# A nanobody against PTS sugar transporter subunit IIA

The target was subunit IIA of a PTS sugar transporter from Planctomycetota. Its binding site combined a helical face bearing both hydrophobic and charged side chains, a neighbouring basic patch, and loops along the edge.

Target sequence: MILTQILHPNCVKVPVENSEKEAVITELIDLLDSNGLFSDRDVALDAVLTRERTRSTGIGAGIAIPHGKCNAVKELIMAIGIAREPIEFDSVDGKPVKILIFLVSPANQTGPHIQALAAISKLMLNEEFKQKLEQAVSADEVYKLLNEIDN

Starting nanobody (VHH): QVQLQESGGGLVQPGGSLRLSCAASGFTSDFLRMSWVRQAPGEGREWVSAISDDGDYTYYADSVKGRFTIARDNVKNTLYLLMDSLKSDDTAVYYCARLEIDAREEDFETIWGQGTQVTVSS

Residues are numbered sequentially along each chain, not by an antibody scheme. All structures and binding effects here were predicted by a model, and experiments might show something different.

In the starting complex, binder F108 in CDR3 lay against target I59, I65, H67, L117 and S121. Beside it, binder E106 and D107 paired with target K69 and R51. CDR1 and CDR2 covered the target's helical face around A118, K122 and L125, while framework residues W47 and W112 met the target's loops. This nanobody served as the first lead.

## The helical face and the basic patch

Following R33W+A50Y+S52E, the complex was predicted to be less stable. Binder R33 had hydrogen-bonded to the backbone of target I59 and rested on target L125, whereas tryptophan only grazed I59. The new tyrosine formed hydrogen bonds to target A61 and D93, but binder W47 lost its contacts with target G60 and A61. Binder position 52 stayed peripheral. The new bonds apparently did not make up for the losses, and the starting design was kept.

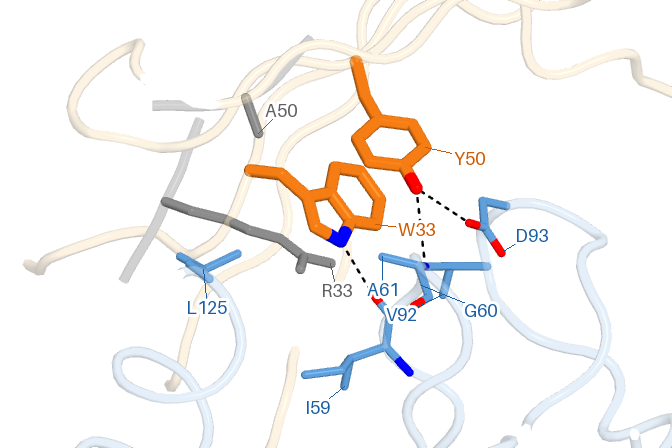
R33W and A50Y near target I59, A61, D93 and L125, with old side chains gray, new ones orange and target residues blue. These views use one predicted model apiece and draw its polar contacts as dashes; only those that persist from model to model count as bonds in the text.

The Y57R+L99I+F108S variant was predicted to bind far less tightly than the current lead. It could not be placed reliably on the target, so only the old contacts offered clues. Serine removed the large ring of binder F108 from a hydrophobic surface, and arginine replaced a tyrosine that had lain against target L125 and N126. Either could have been costly, while binder L99 had made little contact.

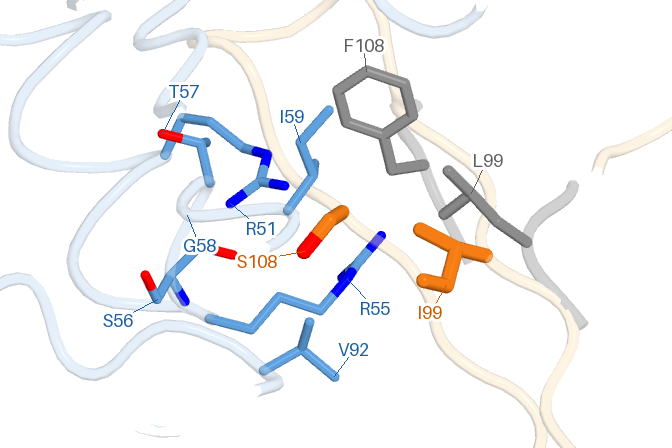
F108S and L99I, with the variant laid onto the earlier design's pose, near target R51, R55, I59 and V92.

The D54S+E106Q+F108G variant was expected to bind much less strongly, and its position was also uncertain. The substitutions removed the charges that had paired with target K122 and K69, along with the entire side chain of binder F108. Their separate costs could not be untangled.

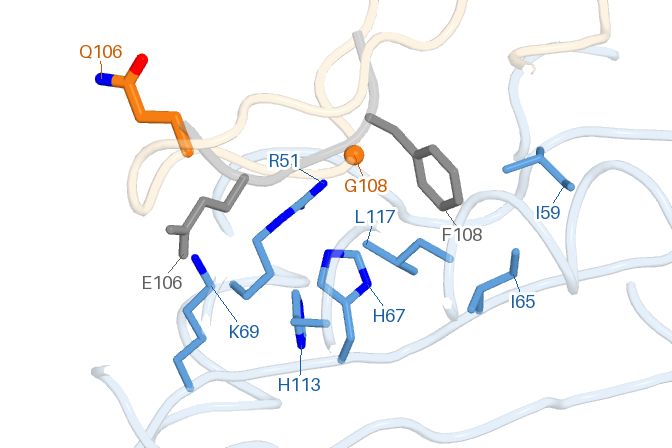
F108G and E106Q near target I59, I65, H67, K69 and L117.

After D56E+E106G, the modelled complex was more stable, and this design became the current lead. Binder D56 had made no lasting contact, but glutamate, one methylene longer, reached target K122 and formed a salt bridge. Glycine gave up the salt bridge to target K69 and the hydrogen bond to target T110, keeping a backbone hydrogen bond to target H113. Binder L32 also gained contacts with target L117 and S121. The benefit may have come from the new charge pair, a less crowded CDR3, or both.

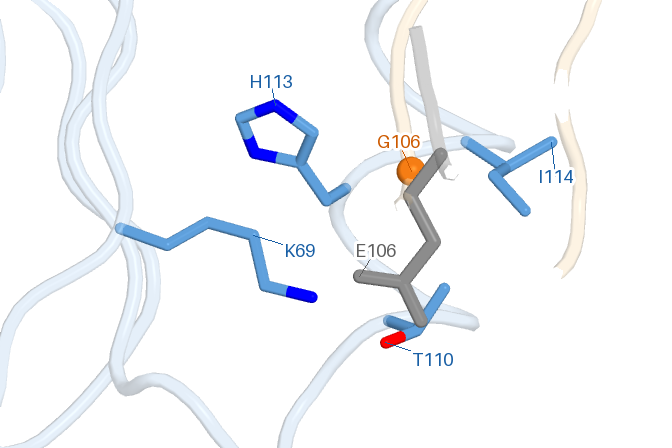
E106G beside target K69, T110, H113 and I114.

## Around target I59, S121 and L125

The R33Q+F108L variant was computed to bind less tightly than the current lead. Glutamine rested on target L125 and lacked arginine's hydrogen bond to the target I59 backbone. Leucine still touched target I65, H67 and L117 but no longer reached T57 or I59. Both positions thus lost contact with the same target loop, though neither could be blamed alone.

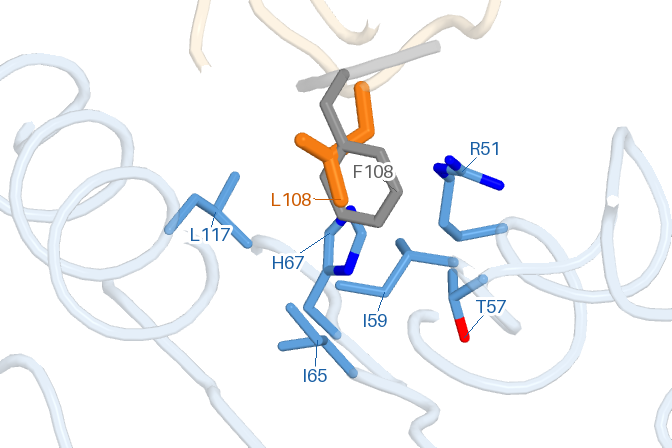
F108L among target T57, I59, I65, H67 and L117.

The L32F+R33M variant was predicted to bind less strongly. Phenylalanine touched the same target residues as leucine had, L117, A118 and S121, so its extra bulk found no new partner. Methionine lay against target L125 but could not replace arginine's hydrogen bond, and binder G106 lost its backbone bond to target H113.

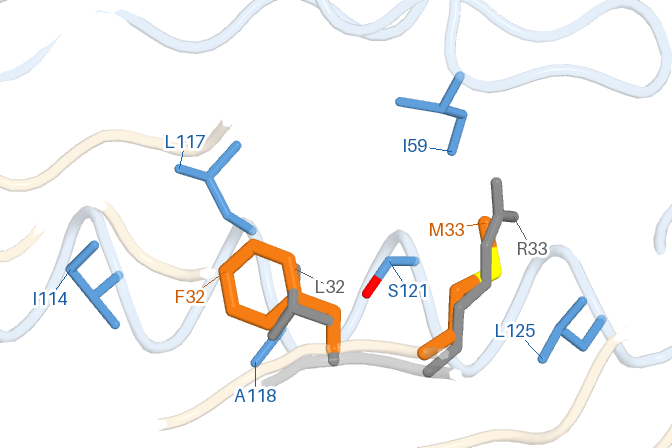
L32F and R33M near target I59, L117, A118, S121 and L125.

Following R33Q+T58I+A103P, the computed complex was more stable, and all three substitutions were carried forward. This time binder Q33 hydrogen-bonded to target S121, a natural pairing of an amide with a hydroxyl. Binder I58 only brushed target L125, and binder P103 made no lasting contact, so any contribution from them was probably indirect, perhaps through loop shape. Target K122 exchanged its salt bridge with binder E56 for one with binder D53. R33Q had now appeared in both a weaker and a stronger prediction, a reminder that an outcome belongs to the whole set of substitutions.

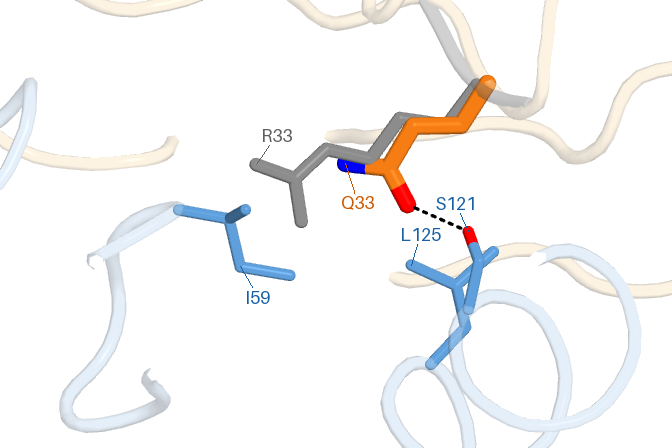
R33Q near target I59, S121 and L125.

## CDR3 and the flanks of the site

The Y59F+G106L variant was modelled as binding far less tightly than the current lead. Without its hydroxyl, binder residue 59 kept contact with target E127 but lost L125. Leucine pressed against target T110 and I114, which glycine had only skimmed, and its backbone bonded to target K69. Elsewhere, the hydrogen bonds from binder Q33 to target S121 and from binder W47 to target D93 disappeared. Bulk at position 106 may have shifted how the whole nanobody sat.

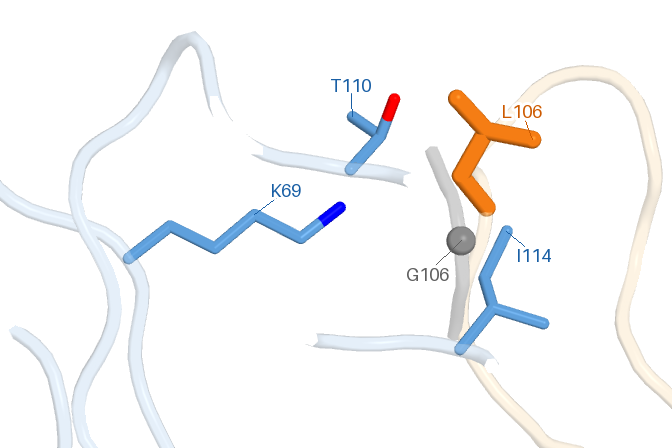
G106L beside target K69, T110 and I114.

The D53P+D107L variant was expected to bind much less strongly, and no dependable arrangement of the complex emerged. Binder D107 had formed a salt bridge with target R51 and a hydrogen bond with target H67, neither of which a leucine side chain could supply. Proline removed a partner for target K122 and may also have distorted CDR2.

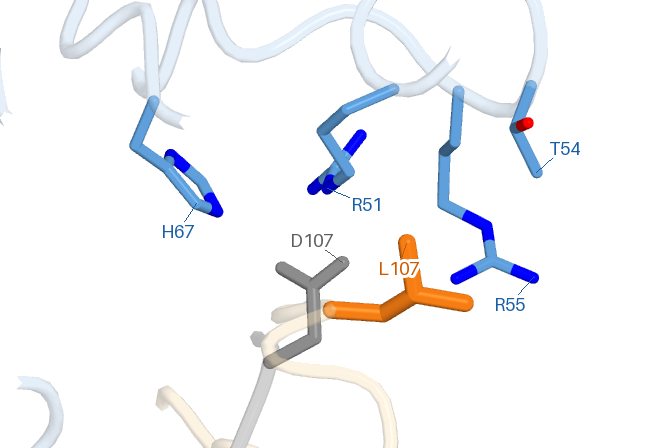
D107L near target R51, T54, R55 and H67.

With L32W+Y57D, the predicted complex was less stable. Binder L32 had fitted against target L117, A118 and S121, whereas tryptophan held no consistent contact, suggesting that it was too large for that spot. Aspartate kept the tyrosine's contact with target L125 but lost the one with target K122. Placing an acid near a lysine did not guarantee a salt bridge.

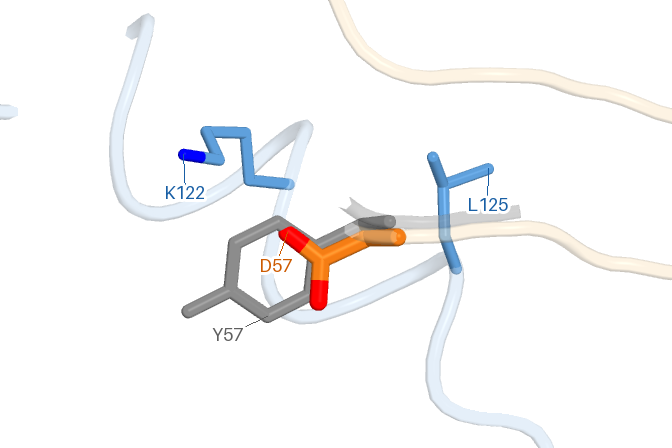
Y57D beside target K122 and L125.

The nanobody carrying Q33I+T110V was predicted to bind far less tightly than the current lead. Both new side chains made nonpolar contacts, isoleucine with target S121 and L125, and valine with target V92. However, the hydrogen bond to target S121 was gone, as were the links from binder W47 to target D93 and from binder D54 to target K122. The added packing seemed a poor trade for that hydrogen bonding and charge pairing.

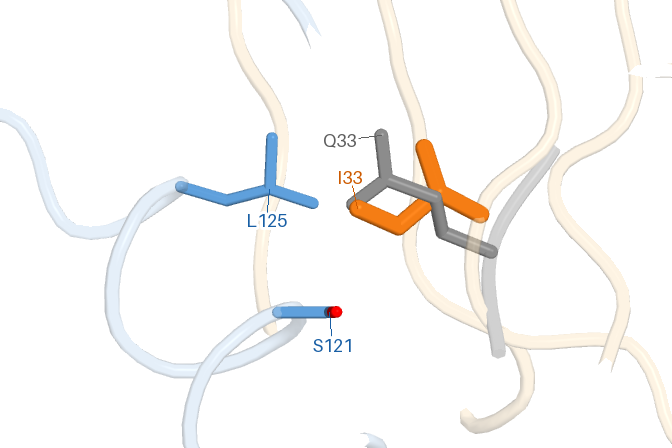
Q33I beside target S121 and L125.

The Y59F+I101M variant was expected to bind about as strongly as the current lead, which was kept. Methionine covered target I114 and L117 just as isoleucine had, and phenylalanine again touched target E127 without L125. Because Y59F was tolerated here, G106L became the likelier cause of the large loss with Y59F+G106L.

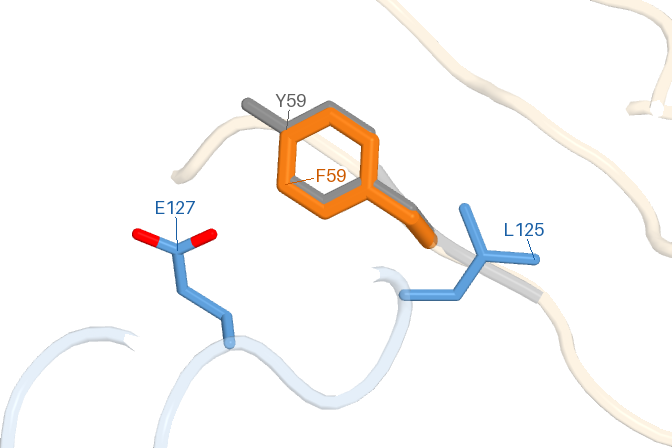
Y59F beside target L125 and E127.

## Around target K122 and H67

Following S52I+D54F, the complex was predicted to be far less stable, and its geometry could not be assigned with confidence. Binder S52 had touched target K122, and binder D54 had paired with its charge. Larger hydrophobic groups probably suited this lysine poorly, crowding it while removing a counter-charge.

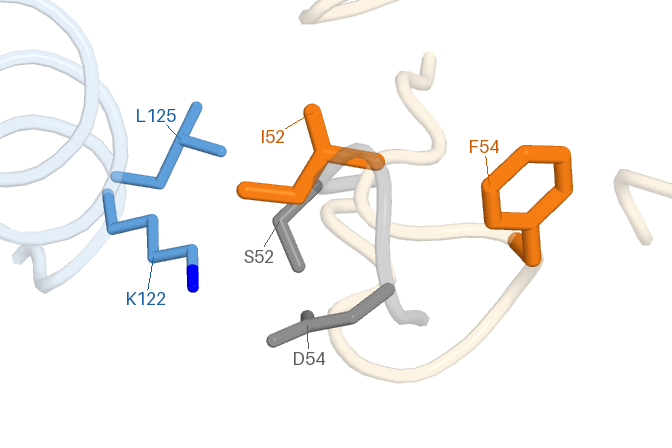
S52I and D54F near target K122 and L125.

The E105T+F108P variant was computed to bind far less tightly than the current lead. Threonine preserved the backbone hydrogen bond to target K69. Proline still touched target I59 and H67 but lost T57, I65 and L117, and binder Q33 lost its bond to target S121. The smaller, more constrained residue at position 108 was the more plausible cause.

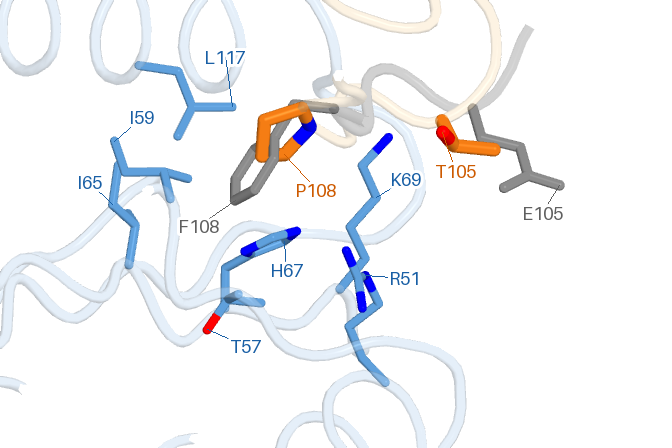
F108P and E105T near target I59, I65, H67, K69 and L117.

The Y57S+E105T variant was predicted to bind more strongly and became the current lead. Serine maintained the tyrosine's contacts with target K122 and L125, and its small size may have let neighbouring side chains rearrange. Binder D54 now lay against the lysine, and binder E56 regained its salt bridge as binder D53 lost its own. Binder L99 also reached target I59. Threonine again kept the backbone bond to target K69. Neither substitution could take sole credit, but the result pointed to F108P as the problem in the preceding design.

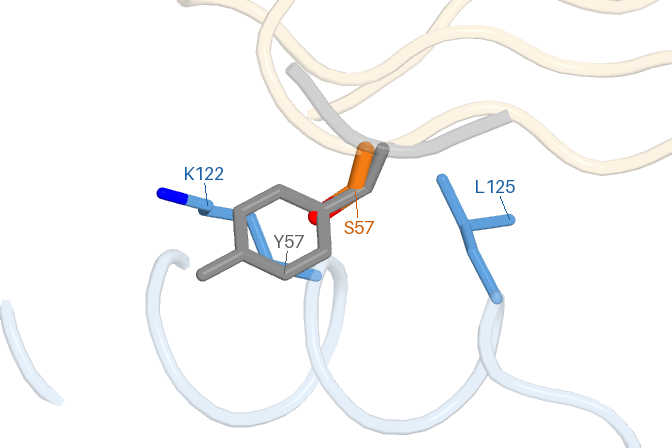
Y57S beside target K122 and L125.

After L99I+G106M, the modelled complex was far less stable. Isoleucine retained the contact with target I59, and methionine spread across target K69, T110, H113 and I114. Yet binder Q33 and W47 lost their hydrogen bonds, just as in the design with G106L, and binder R104 lost its backbone bond to target T110. The repetition suggested that filling this space bought local contact at the expense of the wider interface.

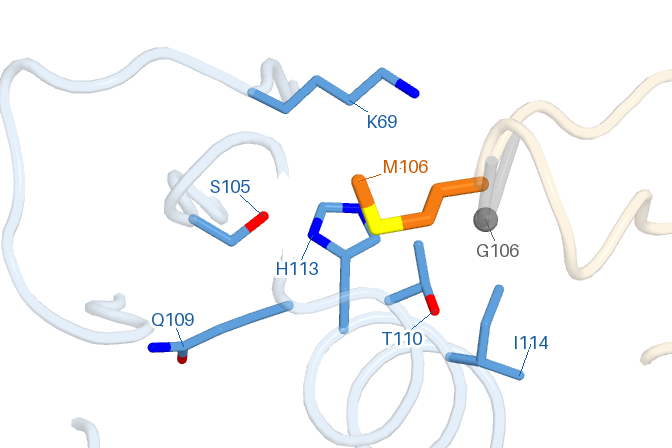
G106M among target K69, T110, H113 and I114.

The E56D+T105D+F108L variant was predicted to bind about as tightly as the current lead and was not adopted. Binder D56 kept the salt bridge to target K122, while binder D105 lost the backbone bond to target K69. Leucine preserved backbone bonds to target R51 and R55 but packed only against target H67 and L117. Binder D107 lost its hydrogen bond to target H67, and binder L32 regained target S121. The contacts did not explain why the losses cost so little.

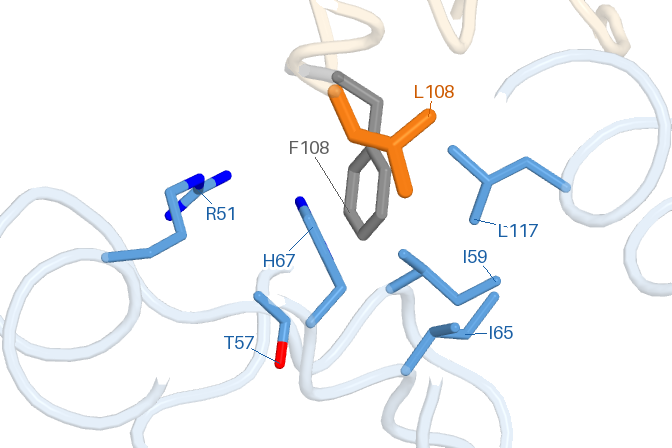
F108L near target R51, I59, I65, H67 and L117.

## The whole interface

The best design carried R33Q+D56E+Y57S+T58I+A103P+E105T+E106G. It was predicted to bind far more strongly than the starting nanobody, with a confidently modelled interface.

Final sequence: QVQLQESGGGLVQPGGSLRLSCAASGFTSDFLQMSWVRQAPGEGREWVSAISDDGESIYYADSVKGRFTIARDNVKNTLYLLMDSLKSDDTAVYYCARLEIDPRTGDFETIWGQGTQVTVSS

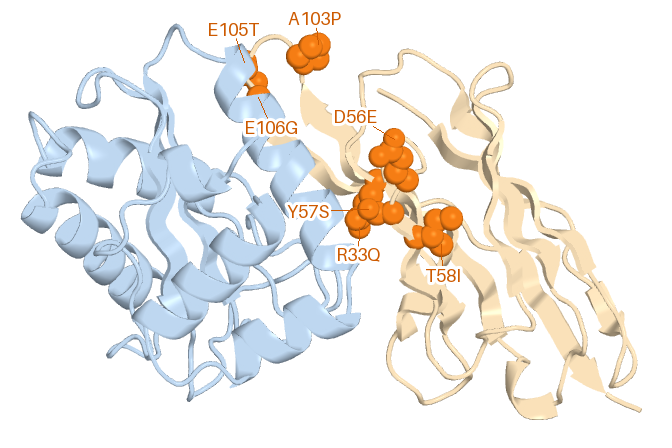
The whole final complex, with the target pale blue, the binder pale orange and side chains that differ from the start as orange spheres.

In CDR3, the predictions favored a sizeable hydrophobic residue at binder position 108, facing target I59, I65, H67 and L117. Phenylalanine covered this surface most fully, and leucine was tolerated in one combination. They also favored aspartate at 107 for target R51, R55 and H67, glycine at 106, and isoleucine or methionine at 101 for target I114 and L117. Binder position 105 made its hydrogen bond through the backbone.

On the helical face, the favored binder had leucine at 32, glutamine at 33 to bond with target S121, and acids at 54 and 56 with small polar residues at 52 and 57 around target K122. Framework W47 and W112, never varied, held target D93 and V92.

The predictions disfavored designs with serine, glycine or proline at binder position 108, bulky hydrophobic residues at 106, aromatic residues at 32, or hydrophobic replacements at 33, 52, 54 and 107. Since every design changed several residues, these preferences were inferences from combinations. Overall, the predictions favored preserving the polar links across the site over adding contact at any one position.